# Design review: a minibinder for ribose-phosphate pyrophosphokinase 1

The target was ribose-phosphate pyrophosphokinase 1 (prs1) from Archaeoglobus fulgidus.

Target sequence: MVILVGGTNGLMALKVAKISGLPLCYSHVDRYPDGEKYFRFASNIDGEDVVIFNSMHPNPDEIIFETLLIAETAYSNGARSVTCVFPYFAYARSLDTVKGEALPIKTVVKVLKAAGVKKIITVDFHLQENVFGVEHVDLTGMEKLAEYCLEEFSDSFTVLAPDEKAAFWAEKFAAKANCDVVALRKIRIDAENVIIDDLRTGVEGDVVIVDDIVSTGGTVCQAARIAKRAGARRVFVACTHAILARDAMMRILESGIEDIVSTDTILSPVSHVSVADVIASALS

Starting binder: SPEKIEELLQLIEKLIDRIEKLAEKIKGDPTELLVEIYELAEAIYRLFDELMKLGNSDIAEEALQLAEAIRDLLTEIFQLADQGSPEKLRDKIKRLAELIQTLADKLEQLS

Computed backbone of the complex, before any changes:
Amino acid sequence: MVILVGGTNGLMALKVAKISGLPLCYSHVDRYPDGEKYFRFASNIDGEDVVIFNSMHPNPDEIIFETLLIAETAYSNGARSVTCVFPYFAYARSLDTVKGEALPIKTVVKVLKAAGVKKIITVDFHLQENVFGVEHVDLTGMEKLAEYCLEEFSDSFTVLAPDEKAAFWAEKFAAKANCDVVALRKIRIDAENVIIDDLRTGVEGDVVIVDDIVSTGGTVCQAARIAKRAGARRVFVACTHAILARDAMMRILESGIEDIVSTDTILSPVSHVSVADVIASALS
Amino acid sequence: SPEKIEELLQLIEKLIDRIEKLAEKIKGDPTELLVEIYELAEAIYRLFDELMKLGNSDIAEEALQLAEAIRDLLTEIFQLADQGSPEKLRDKIKRLAELIQTLADKLEQLS
């Protein structure tokens, strides 16, 4: 079994290799003058089980195509099997569509399977079900995040799920932190506008808002305002995948959120919690 | 390839220039400063991904050893930018440039 360092988050792949004792396989990745992707293995992978590491951020379409190219090239060079580790898996927003709307997750899964991917490993996969049609192992960063928050943010806090879907991850986090969970409920005002309902009871002390993904920051900022109105002393955010658009960080800093932490599924200045050991254990 | 190493050395030189020019923004808008810090962090992490593409284990090891130090340092820089401590912030920015220069020195040894 060899770990292939993909085009993104190669530092996690290196950490996983060191923890697991698995050998690394490197690649030469470039572009032709017309923009077409070039790929070549830098190592001999004949007879190997190849594990491809790629987070689907910031360029999910490019990373998906790169992964297909690597998988096909691996088999052409005598690989026995291909497993993909996607620490962050894009296109997992919803399984619900309106007429005429694409369902990209279905396309992505279809092409990964067609390329011969036999197993997929993710961390805190948003859809919470196996949509892949191949073996899928979904890991969690919530326990590692809870440990960090207890050590670095506060020794006592309430966990706040910003919506009902986030309660799933918030409960995993809170079980490790041995604390209470409160879940906010979204109220739909119209087809394009949703608000978060106010808390029915007060909150005292520190609060950690927990979700799998923080993208634009709007949801966590609204949850923070509600927590503050309910009496929260300090509000923190913990998430597995910090997408964080430029405006998201400005919005978070201006909202009264004391600090934010994420895992290293997406590398950023807030990605202080490594899940490399969790992934390494799943490869053993 | 010697050509890829030269491209990375030029990228590092530009990155160090951006880091050093960050010090000129300390007196400006704190939100703009924090945005520049996040953009620099993204560029630094892109550099690490490009270093992994060289297929060189020694460069990969050096990048890993520096990544944690650089992450800790970016956290300190962010806190200092928010708290308004200009002299300490300037010192940390200089240290960041020095760590990135270490990668350039290692790459030059390979060329």

All structures and binding effects described here were predicted by computation, not measured in experiments.

## The two ends of helix 2

The first design made Leu54Tyr in the starting binder, which served as the initial reference. Leu54 had only grazed target His28. The modelled interaction became far weaker, and the mutation was dropped. The complex could not be placed reliably, so no contacts were available to explain the loss.

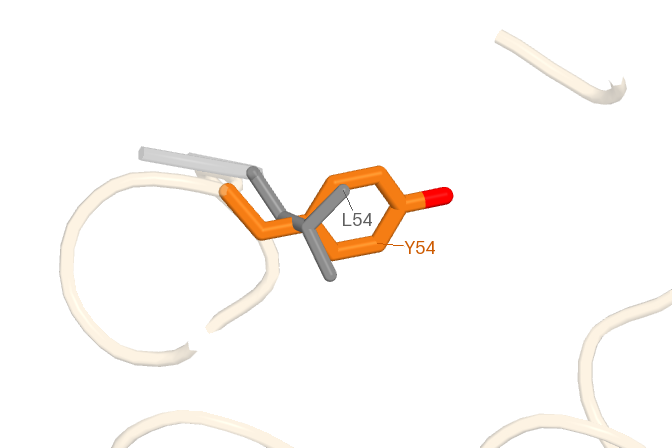
Leu54Tyr with the old binder overlaid on the new pose, the old side chain gray and the new one orange; target residues, blue in close-ups, were too distant to draw. The close-ups each come from a single predicted structure, whose polar contacts are dashed; the text goes by what most predictions agree on, which may be fewer bonds.

Thr31His replaced a threonine at the other end of helix 2 that rested against target Met250. This design was a better predicted binder and became the reference. His31 had no consistent partner in this model, while binder Leu74 gained contact with target Pro269 and binder Ala67 eased off target Leu11. These shifts did not clearly explain the gain.

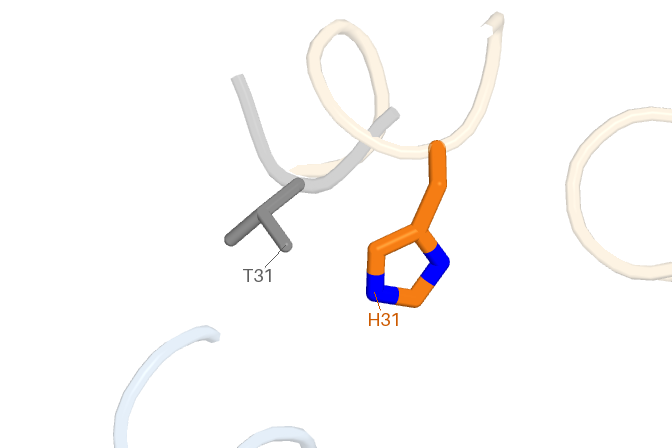
Thr31His with the old binder overlaid on the new pose and no target residue near enough to draw.

## The middle and C-terminal end of helix 3

Asp82Glu lengthened an acidic side chain that had no persistent contact with the target. Predicted binding was essentially unchanged, and the reference stood. Glutamate found no partner either, suggesting that extra reach with the same charge offered little.

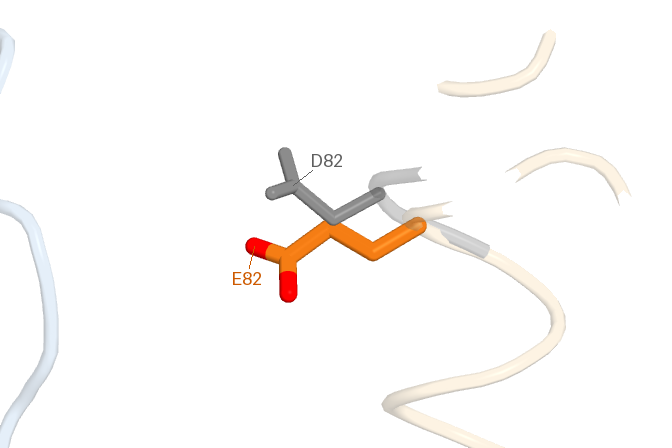
Asp82Glu, with no target residue within drawing range.

Ala67Leu enlarged a residue that lightly brushed target Leu11. The mutation was computed to be neutral and was not kept. Leucine settled against target Leu11 and Leu267, but binder Leu34 and Met52 lost contacts with target Leu253 and Val5, respectively, which may have offset the added packing.

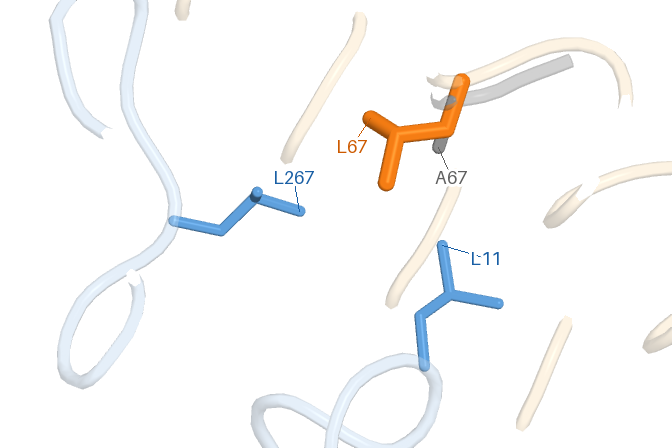
Ala67Leu beside target Leu11 and Leu267.

Asp82Arg reversed the charge of the unengaged aspartate. It was expected to enhance affinity and was carried forward. Arg82 lay against target Leu253, and binder Phe78 gained packing with target Met250 and Leu253. Arginine's long aliphatic stem probably suited the leucine, and its positive charge may have suited nearby target Glu258 and Asp259 better than either acid had.

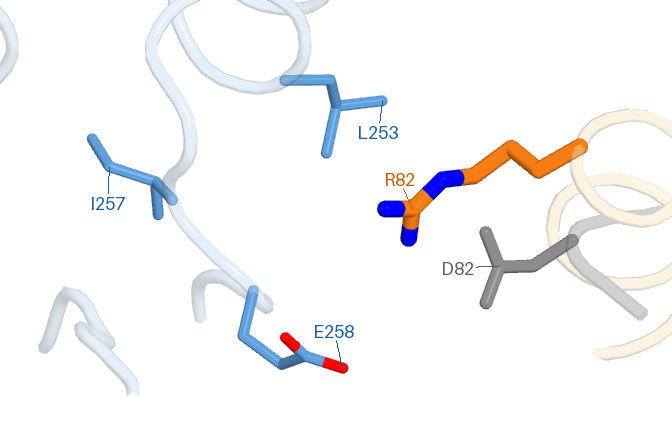
Asp82Arg with target Leu253, Ile257 and Glu258.

## Helix 3 against the target's N-terminal region

Ser57Val and Ala63Ile were made together. Ser57 had leaned on target Tyr26, and Ala63 had just reached target Leu11. The modelled interaction was about as strong as before, so neither was retained. Val57 still met Tyr26, whereas Ile63 had no stable target contact; the added hydrophobic bulk apparently found little new surface to cover.

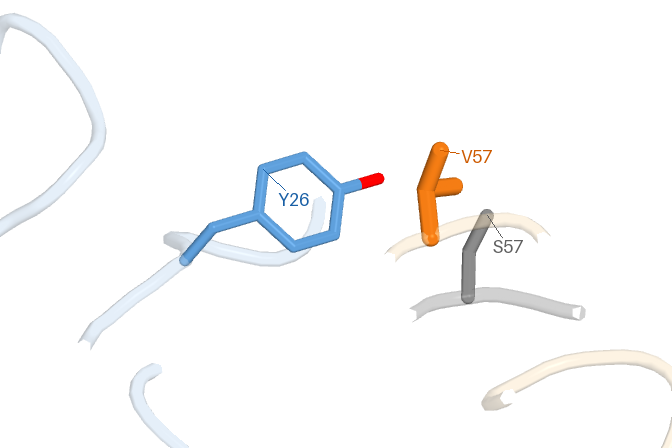
Ser57Val next to target Tyr26.

Another design combined Ala63Val with Arg71Met. Ala63 sat at the edge of target Leu11, and Arg71 lay close to the similarly charged target Lys15. Predicted affinity held level, and the reference was unchanged. Val63 made no lasting contact, and Met71 only skimmed target Leu11, Leu267 and Ser271. Any relief of charge repulsion may have been cancelled by lost packing, including that of binder Phe48 on target Leu11.

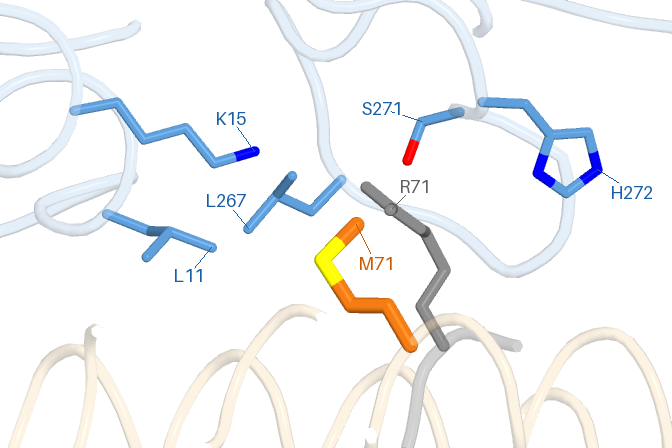
Arg71Met among target Leu11, Lys15, Leu267, Ser271 and His272.

Ala67Trp put a large aromatic ring where alanine had marginal contact with target Leu11. The result was a poorer predicted binder, which was set aside. Tryptophan reached target Leu11 and Leu267, just as leucine had without penalty. The site therefore seemed to have room for a medium side chain, while the rigid indole probably crowded it.

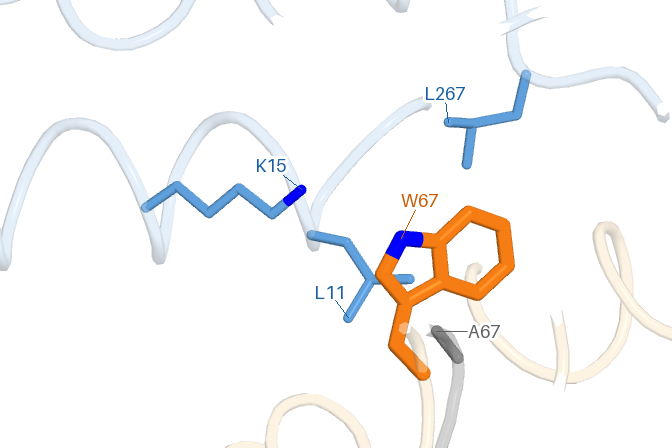
Ala67Trp with target Leu11, Lys15 and Leu267.

Ala60Phe and Ala63Thr altered two alanines with glancing contacts, the former to target Leu14 and Tyr26 and the latter to target Leu11. The pair made no appreciable difference to predicted binding and was not adopted. Phe60 packed against target Leu14, Leu24 and Tyr26, while Thr63 stayed at the fringe of Leu11. Binder Met52 lost its contacts with target Gly10 and Leu11, so one patch of packing may have been traded for another.

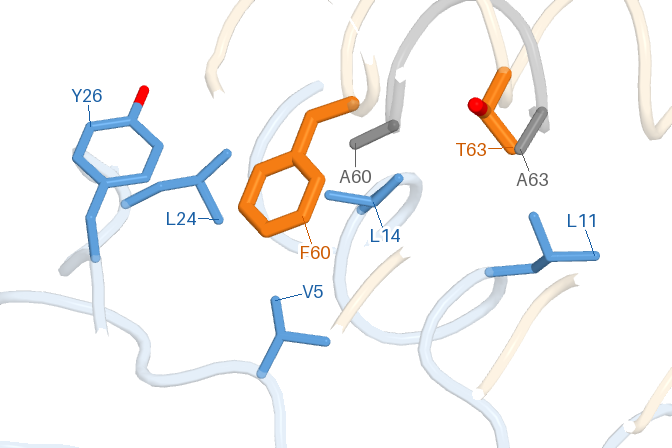
Ala60Phe and Ala63Thr with target Val5, Leu11, Leu14, Leu24 and Tyr26.

Ser57Pro changed the serine that lay against target Tyr26. It was computed to be slightly favorable and entered the reference. Proline kept the same partner, and no other contacts changed. Its ring may have steadied the beginning of helix 3, a backbone restraint that neither serine nor valine provides.

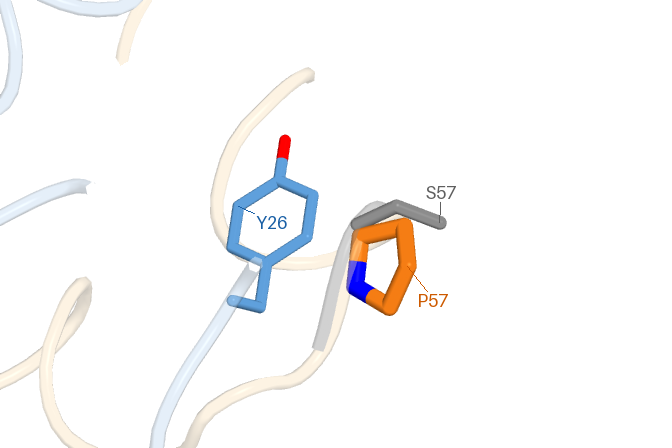
Ser57Pro beside target Tyr26.

## The C-terminal part of helix 2 and its neighbors

Met52Thr shortened a side chain nestled among target Val5, Gly10, Leu11 and Leu14. The mutation was expected to reduce affinity, and methionine stayed. Of those partners, threonine kept only Leu14. It was probably too short and polar to fill this hydrophobic site.

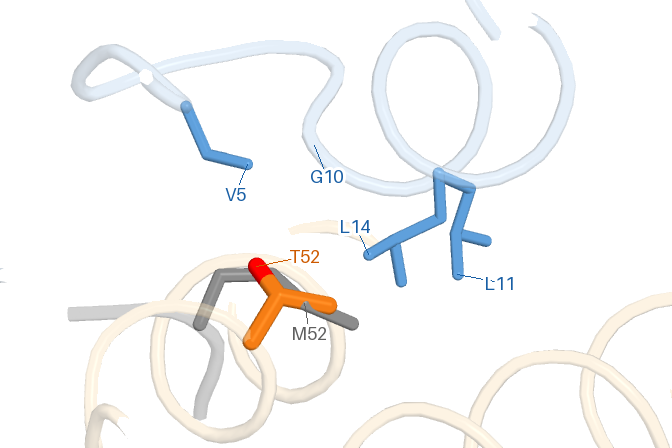
Met52Thr with target Val5, Gly10, Leu11 and Leu14.

Met52Leu placed a branched hydrocarbon in the same cluster of target residues. The modelled interaction grew stronger, making this design the reference. Leucine retained target Val5, Gly10 and Leu14, though not Leu11, and binder Phe78 gained contact with target Pro269. It likely supplied the nonpolar bulk that threonine lacked, with less flexibility to lose on binding than methionine.

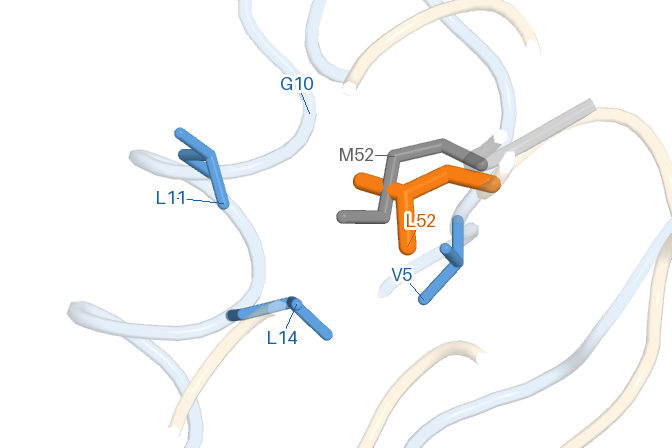
Met52Leu with target Val5, Gly10, Leu11 and Leu14.

Phe48Ile and Asp49Leu changed adjacent residues. Phe48 had covered target Leu11, while Asp49 had touched target Thr8 and hydrogen-bonded to the backbone of target Asn9 and Gly10. The combination was computed to be strongly unfavorable and was discarded. Ile48 made only faint contact with target Leu267, and Leu49 rested on Asn9 without the hydrogen bonds, which its side chain cannot form. Losing both aromatic packing and a polar anchor was the likely cause, although their shares could not be separated.

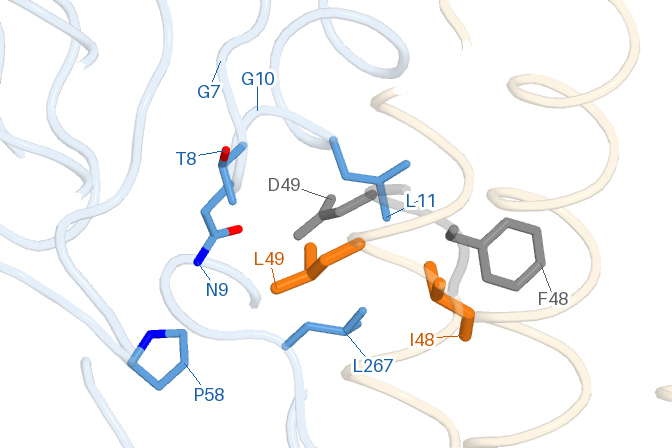
Phe48Ile and Asp49Leu with target Gly7 through Leu11, Pro58 and Leu267.

Leu54Gln was paired with Leu64Trp in helix 3. The backbone of Leu54 had hydrogen-bonded to target His28, and Leu64 had contacted target Leu14. This design was neither a better nor a poorer predicted binder, and the reference remained. Gln54 brushed target Ser27 and His28, and Trp64 spread across target Leu14, Lys15 and Lys18. The broader packing may have been balanced by the lost hydrogen bond and the separation of binder Leu52 from target Val5.

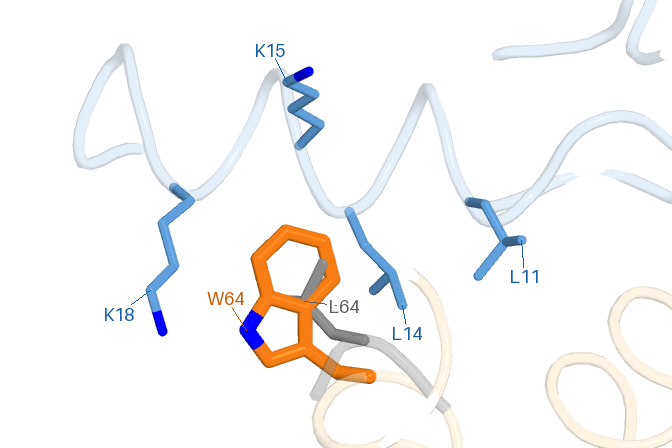
Leu64Trp with target Leu11, Leu14, Lys15 and Lys18.

## The interface as a whole

The best design carried Thr31His, Met52Leu, Ser57Pro and Asp82Arg. It was a far better predicted binder than the start, and its interface was modelled with confidence.

Final binder: SPEKIEELLQLIEKLIDRIEKLAEKIKGDPHELLVEIYELAEAIYRLFDELLKLGNPDIAEEALQLAEAIRDLLTEIFQLARQGSPEKLRDKIKRLAELIQTLADKLEQLS

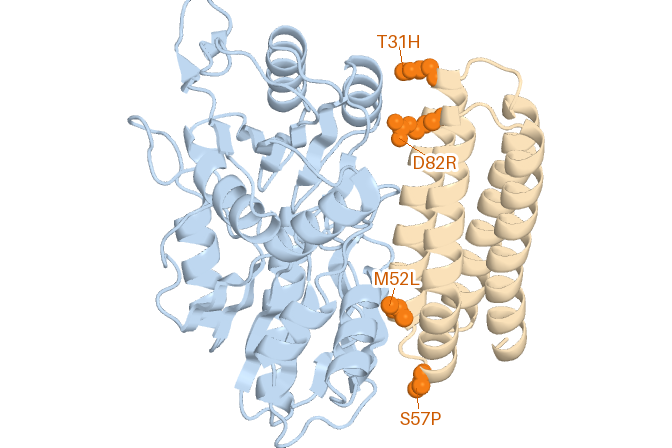
The final complex, with the target pale blue, the binder pale orange and side chains that differ from the start as orange spheres.

The predictions favored a binder that anchored helix 2 on the target segment from Val5 to Leu14. Binder position 52 called for a substantial nonpolar side chain, with leucine preferred over methionine. Binder Phe48 and Asp49 were best kept, providing a ring against target Leu11 and a hydrogen-bond acceptor for the target backbone. Nearby, proline at binder position 57 was slightly preferred against target Tyr26.

On the target's C-terminal region, binder Tyr38, Tyr45 and Phe78 supplied aromatic packing across target Met249, Leu253, Leu267 and Pro269, and binder Glu39 paired with target Arg246, though none of these was varied. Binder position 82 favored a long, positive side chain: in the final model, arginine formed a salt bridge with target Asp259 and a hydrogen bond to the backbone of target Glu258. In that model, binder His31 also touched target Met250 and hydrogen-bonded to target Glu254.

The predictions disfavored threonine at binder position 52, tyrosine at 54, tryptophan at 67, and aliphatic replacement of 48 and 49 together. Designs that added hydrophobic bulk at binder positions 60, 63, 64 or 67 brought no predicted gain, even when the new side chain reached more of the target.